# Notebook: a nanobody on a Bacillales short chain dehydrogenase

The surface covered here is a mixed patch of the target: a loop near the start of its chain, a second loop further along, and the helix that follows that second loop. Greasy side chains sit among acids, a few bases and small polar groups, so a binder has to offer both nonpolar cover and well-placed polar partners. The target is a short chain dehydrogenase from Bacillales, possibly one domain of a longer protein. The binder is a nanobody of 121 residues.

Every structure and every effect on binding below is a plausible estimate from a structure prediction model; nothing was measured.

Target sequence: MDKSIHFEMVEIRPFMMGRDVVFLVTGGTAHIGASATAYVTNDQDVQVEVLALPGHREGPLAAELAETACRTLGRTVAVLAGIHLDQPSRQDIETVVAEAKRKMSQMLDQWNNGQK

Starting binder sequence: QVQLVESGGGLVQAGGSLRLSCAASGYTSSILMIGWFRQAPGKEREGVAAMLVSSGNALYADSVKGRFTISRDKGKNTVYLQMDSLKPEDTATYYCAARLITNTSGTFDHWGQGTQVTVSS

Co-folded model of the target and the binder:
């Protein structure tokens, strides 16, 4: 059905650094709000380090996206997140978060299938 | 049930303007997003502009930023798309669509019938 088209609220763009990857996660009038780096430890655990700039709430999202990508790809992942809406409601924030998670999951599925 | 009725389509010369209207009725308090999609012959339907109903925040496709403006009336039951600096590539059927609060998939649940916009060179 052509009626299932999504409206893109969030963009995720990958940039390779060797075998590792940086994701830019942007939305609205984007500017950097938080970063997170996830990596696999010697114990096969995933650790995440988060930096959230003052007044910005993207920290938890950046952390979750980085962790998810790291677990899926088995590589170090950095996420730079900047999603800014003017005076968003709680519902707006929840929607943006859900959309970002959905797009990351979709991108990671395509990543594994599209490696050539 | 949410019902959406579009109006305001027509024929316009390149560089001209049109304003589309979308009247929403029914259970409108259940709407998370309301917006505009378009489909040109032989092309896939694409998002143009949307409004987050709770806050009134607007989102735009890159191809229309600076040219199109989404807005709503005081009653918040009518959403408008002001289309300025129209180009022939804006020619399409324009659809109003609504995404419900309960929809977590990112798809739109209700669609209008569409209104034709034709931009002549």
């Amino acid at each position: 059905m052509d009626k299932s088209i999504h409206f893109e609220m969030v963009e995720i763009r990958p940039f390779m650094m060797g075998r590792d990857v940086v994701f830019l996660v942007t939305g609205g009038t984007a500017h950097i709000g938080a970063s997170a780096t996830a990596y696999v430890t010697n114990d096969q655990d995933v650790q995440v380090e988060v930096l959230a700039l003052p007044g910005h709430r993207e920290g938890p999202l950046a952390a979750e996206l980085a962790e998810t990508a790291c677990r899926t790809l088995g590589r170090t992942v950095a996420v730079l997140a900047g999603i800014h809406l003017d005076q968003p409601s709680r519902q707006d924030i929840e929607t943006v978060v859900a959309e970002a998670k959905r797009k990351m999951s979709q991108m990671l599925d395509q990543w594994n299938n599209g490696q050539k | 049930q949410v019902q959406l009725v579009e109006s305001g389509g027509g024929l316009v010369q390149a560089g001209g303007s049109l304003r589309l209207s979308c009247a929403a009725s029914g259970y409108t308090s259940s709407i998370l997003m309301i917006g505009w999609f378009r489909q040109a012959p032989g092309k896939e339907r694409e998002g143009v502009a949307a409004m987050l109903v709770s806050s009134g925040n607007a989102l735009y496709a890159d191809s229309v930023k600076g040219r199109f403006t989404i807005s709503r009336d005081k009653g918040k039951n009518t959403v408008y798309l002001q289309m300025d600096s129209l180009k022939p590539e804006d020619t399409a059927t324009y659809y109003c669509a609504a995404r419900l609060i309960t929809n977590t998939s990112g798809t739109f649940d209700h669609w209008g019938q569409g209104t034709q916009v034709t931009v002549s060179s």

Residues are numbered sequentially along each chain, not by an antibody scheme. On the target, the first loop runs from K3 to M9 and includes I5, H6, F7 and E8. The second runs from L85 to S89. The helix contributes Q91, D92, T95, E99 and R102. The binder reaches this patch mainly with its second and third binding loops, CDR2 and CDR3. The model could not place the starting design with any certainty, so its contacts cannot be described.

## Trial 1: L52K and S55L

Let's talk about L52K and S55L, two changes in CDR2. Together they were predicted to hurt binding to the target. The first swapped a greasy leucine for a positively charged lysine; the second swapped a small polar serine for a bulky leucine. Neither the old residues nor the new ones had a trustworthy placement, so the contacts do not explain the result or divide it between the two changes. The starting design remained the current lead.

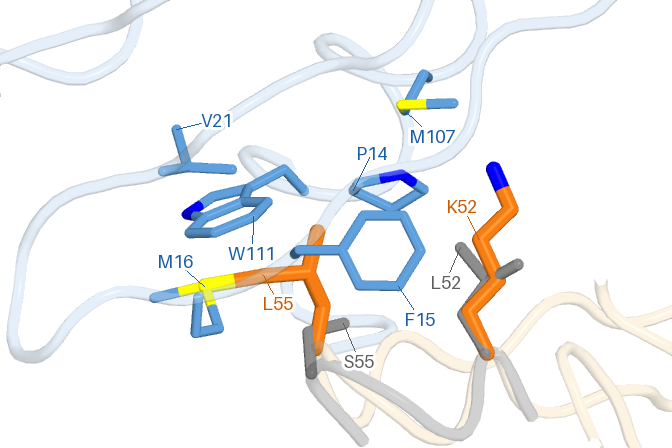
Close-up of L52K and S55L, with old side chains gray, new ones orange and target residues P14, F15, M16, V21, M107 and W111 blue; the old binder is laid onto the new pose. Dashes in these pictures mark polar contacts in a single prediction; a bond that most other predictions lack is treated as absent in the text.

## Trial 2: N57D and R99K

When N57D in CDR2 and R99K in CDR3 were introduced together, the modelled complex with the target was weaker. N57D turned a neutral amide into an acid, while R99K kept a positive charge on a different side chain. Again no dependable contacts were available before or after, so the cause stayed open and neither change could be singled out. The current lead was unchanged.

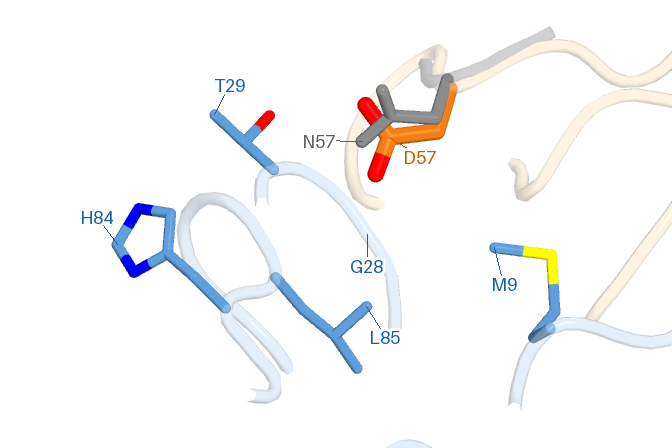
Close-up of N57D near target residues M9, G28, T29, H84 and L85, with the old binder laid onto the new pose.

## Trial 3: S54F

Predicted binding strength for the S54F variant was lower than for the current lead. This change put a large aromatic ring in CDR2 where a small hydroxyl-bearing side chain had been. The model gave no reliable position for either residue, so the contacts offer no explanation. The serine stayed.

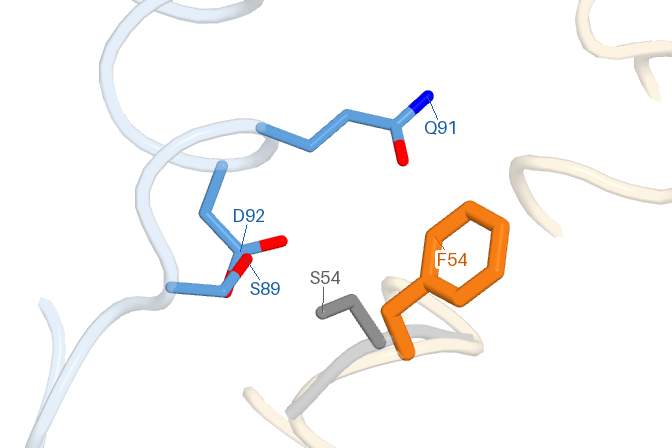
Close-up of S54F near target residues S89, Q91 and D92.

## Trial 4: S54Q and T107R

Entry type: variant. Change: S54Q in CDR2 with T107R in CDR3. Predicted verdict: stabilizing for binding. The contacts of the old S54 and T107 were unknown, but the new residues could be placed. The binder's Q54 hydrogen-bonded to the target's S89 and lay against S89 and Q91. Its R107 rested on the target's I5 and H6. Glutamine's polar amide plausibly suits this polar corner, but the two changes came together and the gain cannot be assigned to either. The design carrying both became the current lead.

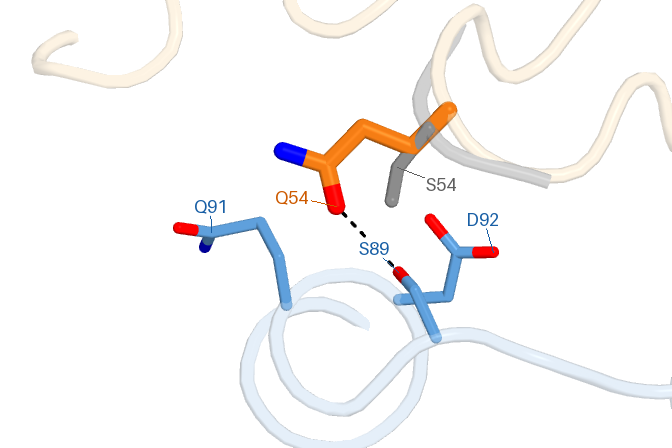
Close-up of S54Q near target residues S89, Q91 and D92.

## Trial 5: S55A

Let's talk about S55A, a change in CDR2 that removed only a hydroxyl. It was predicted to hurt binding to the target. In the current lead, the binder's S55 hydrogen-bonded to the target's D92. With alanine, the model no longer gave this position a dependable placement. Alanine's side chain cannot hydrogen-bond, so loss of the polar partner for D92 is a likely reason. S55 was kept.

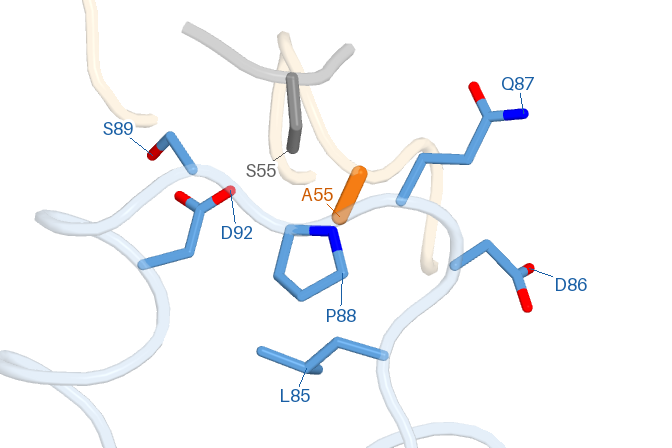
Close-up of S55A near target residues L85, D86, Q87, P88, S89 and D92.

## Trial 6: F108D

When F108D was introduced in CDR3, the modelled complex with the target was much weaker. The binder's F108 had lain against the target's I5 and F7, and its backbone had paired with the backbone of I5. No reliable contacts remained for D108. A small, negatively charged side chain is probably a poor substitute for an aromatic ring beside two greasy residues. The current lead kept its phenylalanine.

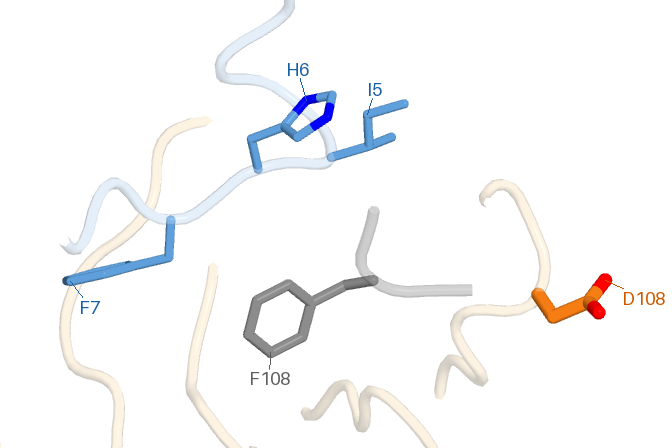
Close-up of F108D near target residues I5, H6 and F7, with the variant laid onto the earlier design's pose.

## Trial 7: F108Y

Predicted binding strength for the F108Y variant was far higher than for the current lead. The new Y108 still lay against the target's F7, and its side chain gained a hydrogen bond to the F7 backbone. The earlier contacts with I5, including the backbone pairing, were no longer seen.

Neighbors shifted too. The binder's F37 moved onto F7 and off S4 and H6, L59 gained contact with E8, and R45 lost its hydrogen bond to the backbone of S4. The likeliest reason for the gain is that tyrosine keeps the aromatic ring while adding a hydroxyl. F108Y was carried forward, joining S54Q and T107R in the current lead.

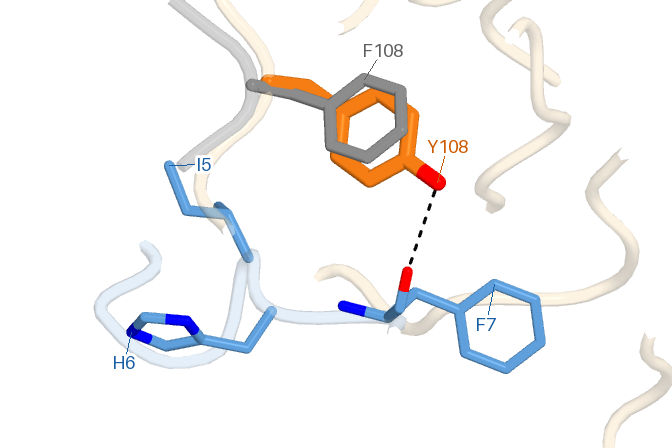
Close-up of F108Y near target residues I5, H6 and F7.

## Trial 8: R99Y and S105N

Entry type: variant. Change: R99Y with S105N, both in CDR3. Predicted verdict: strongly destabilizing for binding. The binder's R99 had formed a salt bridge with the target's E99, despite sitting near the like-charged R102. The backbone of S105 had hydrogen-bonded to H6 and R102. Neither new residue had a dependable placement. Tyrosine carries no positive charge to answer E99, which may account for part of the loss, though S105N was never tested apart from it. The current lead stood.

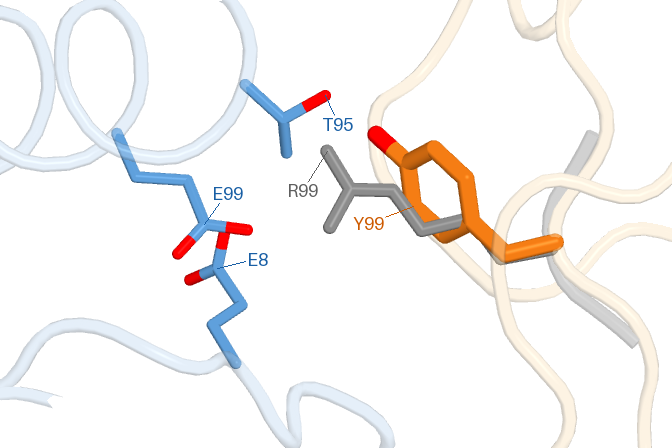
Close-up of R99Y near target residues E8, T95 and E99, with the variant laid onto the earlier design's pose.

## Trial 9: S55N

Let's talk about S55N, which exchanged one polar CDR2 side chain for a larger one. It was predicted to hurt binding to the target badly. The hydrogen bond from the binder's S55 to the target's D92 was gone, and N55 could not be placed with assurance. Asparagine can hydrogen-bond, so polarity alone seems not to be enough here; its extra size may be the problem. S55 stayed in the current lead.

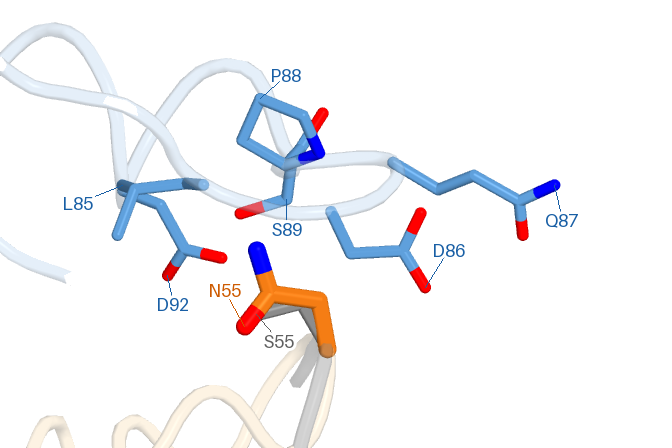
Close-up of S55N near target residues L85, D86, Q87, P88, S89 and D92, with the variant laid onto the earlier design's pose.

## Trial 10: S55H and N57I

When S55H and N57I were introduced together in CDR2, the modelled complex with the target was much weaker. S55 had been hydrogen-bonded to the target's D92. N57 had lain against L85 and D86, with its side chain hydrogen-bonded to the D86 backbone. Neither replacement had a trustworthy position. Isoleucine cannot replace the amide's hydrogen bond, a probable contributor, but the pair does not show how much each change cost. Both were dropped.

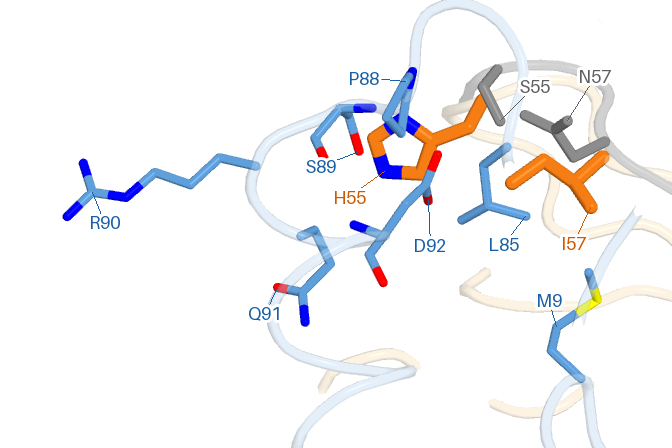
Close-up of S55H and N57I near target residues M9, L85, P88, S89, R90, Q91 and D92, with the variant laid onto the earlier design's pose.

## Trial 11: G106P

Predicted binding strength for the G106P variant was lower than for the current lead. The binder's G106, in CDR3, had made only slight contact with the target's I5, H6, F7, E8 and R102. P106 pressed more firmly on H6, E8 and R102, so the listed contacts do not explain the loss. Proline's rigidity may suit this loop poorly, though that is only an inference. The glycine stayed.

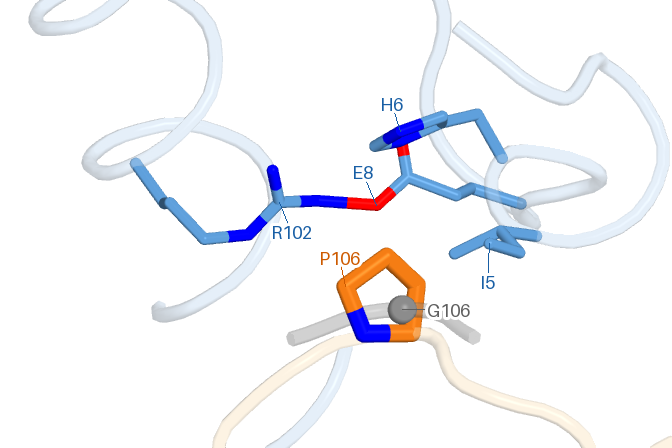
Close-up of G106P near target residues I5, H6, E8 and R102.

## Trial 12: N57Y

Entry type: variant. Change: N57Y in CDR2. Predicted verdict: strongly destabilizing for binding. The binder's N57 had rested on the target's L85 and D86 and hydrogen-bonded to the D86 backbone. Y57 had no reliable placement. Tyrosine has a polar hydroxyl but is much larger than asparagine, so its bulk may not fit where the compact amide did. The current lead kept N57.

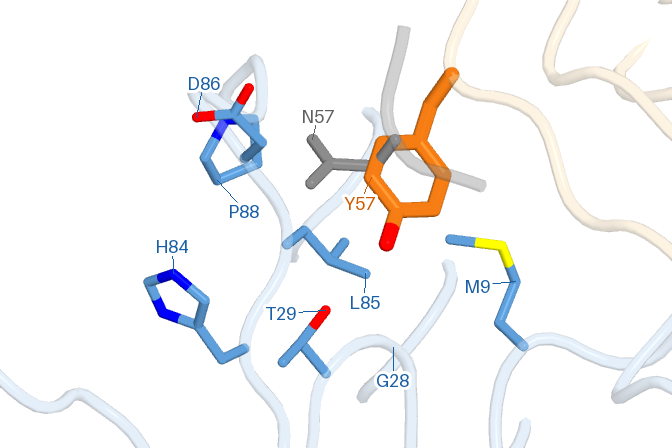
Close-up of N57Y near target residues M9, G28, T29, H84, L85, D86 and P88.

## Trial 13: L52T

Let's talk about L52T, a change from a greasy CDR2 side chain to a smaller, more polar one. It was predicted to hurt binding to the target badly. The binder's L52 had lain against the target's M9, L85 and D92; T52 still met M9 and D92 but no longer reached L85. Threonine offers less nonpolar surface, which probably makes it a weaker partner for M9. The leucine was retained.

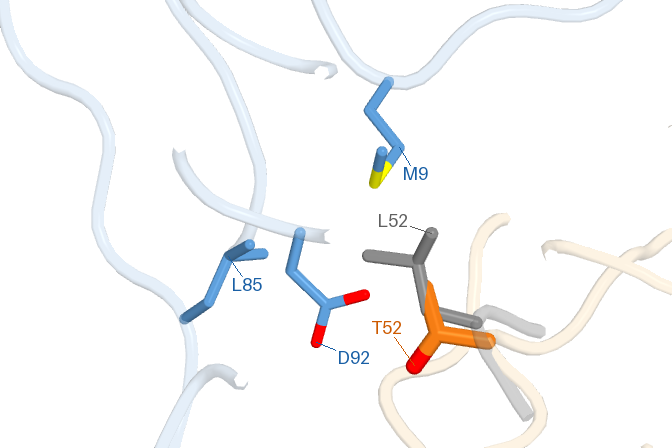
Close-up of L52T near target residues M9, L85 and D92.

## Trial 14: L59G and R107L

When L59G in CDR2 and R107L in CDR3 were introduced together, the modelled complex with the target was much weaker. The binder's L59 had covered the target's F7, E8 and M9, whereas G59 only grazed F7 and M9. R107 had rested on I5 and H6; L107 sat on S4 and H6.

Elsewhere, L52 lost L85 and I101 lost Q91. R45 gained contact with I5, while D62 and K65 came near the like-charged E11 and R13. Glycine's lack of a side chain to cover F7 and M9 is a reasonable partial explanation, but the two changes were not separated. The current lead did not change.

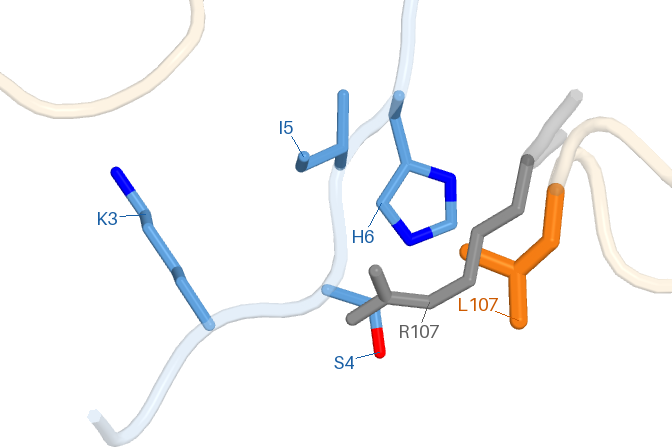
Close-up of R107L near target residues K3, S4, I5 and H6.

## Trial 15: G106S

Predicted binding strength for the G106S variant was about level with the current lead. In place of the glycine's slight contacts, S106 paired backbone to backbone with the target's F7 and lay against E8. F37 regained S4 and H6, and R45 regained its hydrogen bond to the S4 backbone.

Against that, Y108 lost its side-chain hydrogen bond to the F7 backbone, L59 lost E8 and L52 lost L85. These gains and losses may roughly cancel. The change was not carried forward.

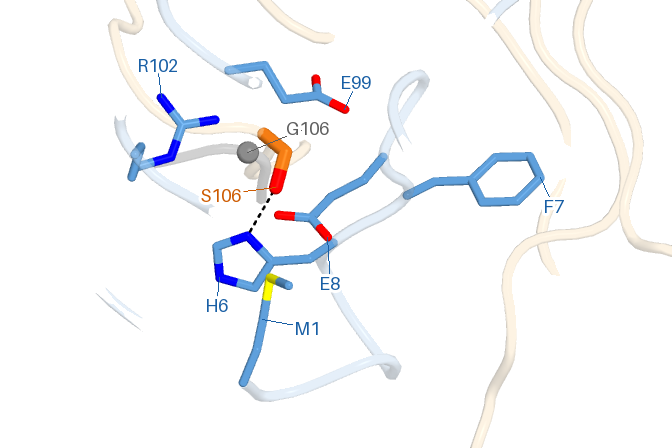
Close-up of G106S near target residues M1, H6, F7, E8, E99 and R102.

## Trial 16: Q54S and T104G

Entry type: variant. Change: Q54S in CDR2 with T104G in CDR3. Predicted verdict: stabilizing for binding. The first change restored the serine of the starting design. S54 kept the hydrogen bond to the target's S89, without the glutamine's packing there. G104 kept the backbone hydrogen bond to R102 that T104 had made.

L32 gained contact with Q91 and F37 with S4 and H6, while L52 lost L85. Neither replaced side chain seems essential, since both hydrogen bonds survived, but the contacts do not show which change brought the gain. Both were carried forward.

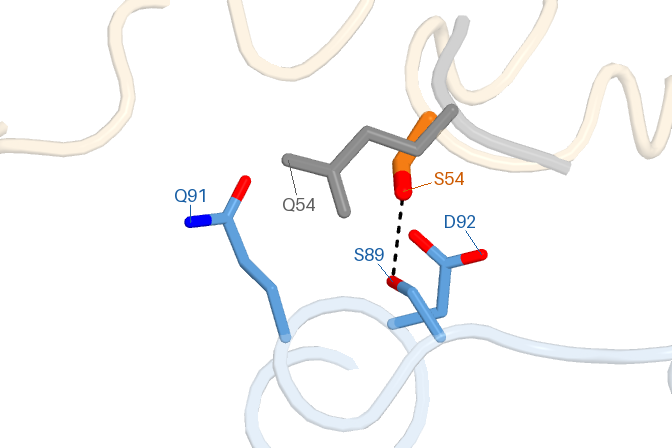
Close-up of Q54S near target residues S89, Q91 and D92.

## The overall best design

The design from trial 16 was the overall best, predicted to bind far better than the starting one, and the model placed it with confidence. It differs from the start by T104G, T107R and F108Y.

Final binder sequence: QVQLVESGGGLVQAGGSLRLSCAASGYTSSILMIGWFRQAPGKEREGVAAMLVSSGNALYADSVKGRFTISRDKGKNTVYLQMDSLKPEDTATYYCAARLITNGSGRYDHWGQGTQVTVSS

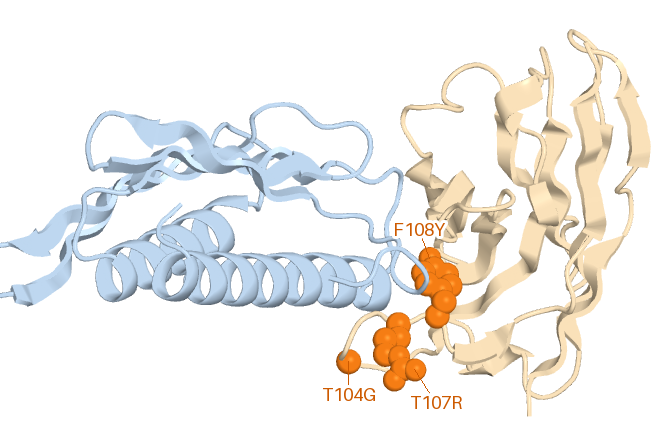
The whole final complex, with the target pale blue, the binder pale orange and the side chains that differ from the start shown as orange spheres.

## What this target wants from a binder

The predictions favor an aromatic residue with a hydroxyl at binder position 108, set against the target's H6 and F7. Tyrosine was favored over phenylalanine there, and aspartate was strongly disfavored. Nearby, F37 adds aromatic cover over S4 to F7. Arginine at 107 belongs to the best design, but it was only ever changed alongside another residue, so its own worth is uncertain.

In CDR2, the predictions favor leucine at 52, against M9. Its contact with L85 seems dispensable, because the best design lacks it. Leucine at 59 also looks useful over F7 and M9, though its only test was a paired one. Position 55 favors a small hydroxyl-bearing side chain facing D92: alanine and asparagine both fared worse alone. Position 57 favors asparagine beside L85 and D86, and tyrosine there was strongly disfavored. At 54, serine and glutamine can both reach S89, while phenylalanine did worse in the starting design.

In CDR3, a positive charge at 99 makes sense opposite E99, but no trial isolated it. The backbones of 104 and 105 supply hydrogen bonds, and glycine at 104 is compatible with that. Position 106 tolerated serine but not proline. Overall, the predictions favor nonpolar and aromatic cover over the first loop, with compact polar groups along the second loop and the start of the helix. They advise against an acid at 108 or added bulk at 55 and 57.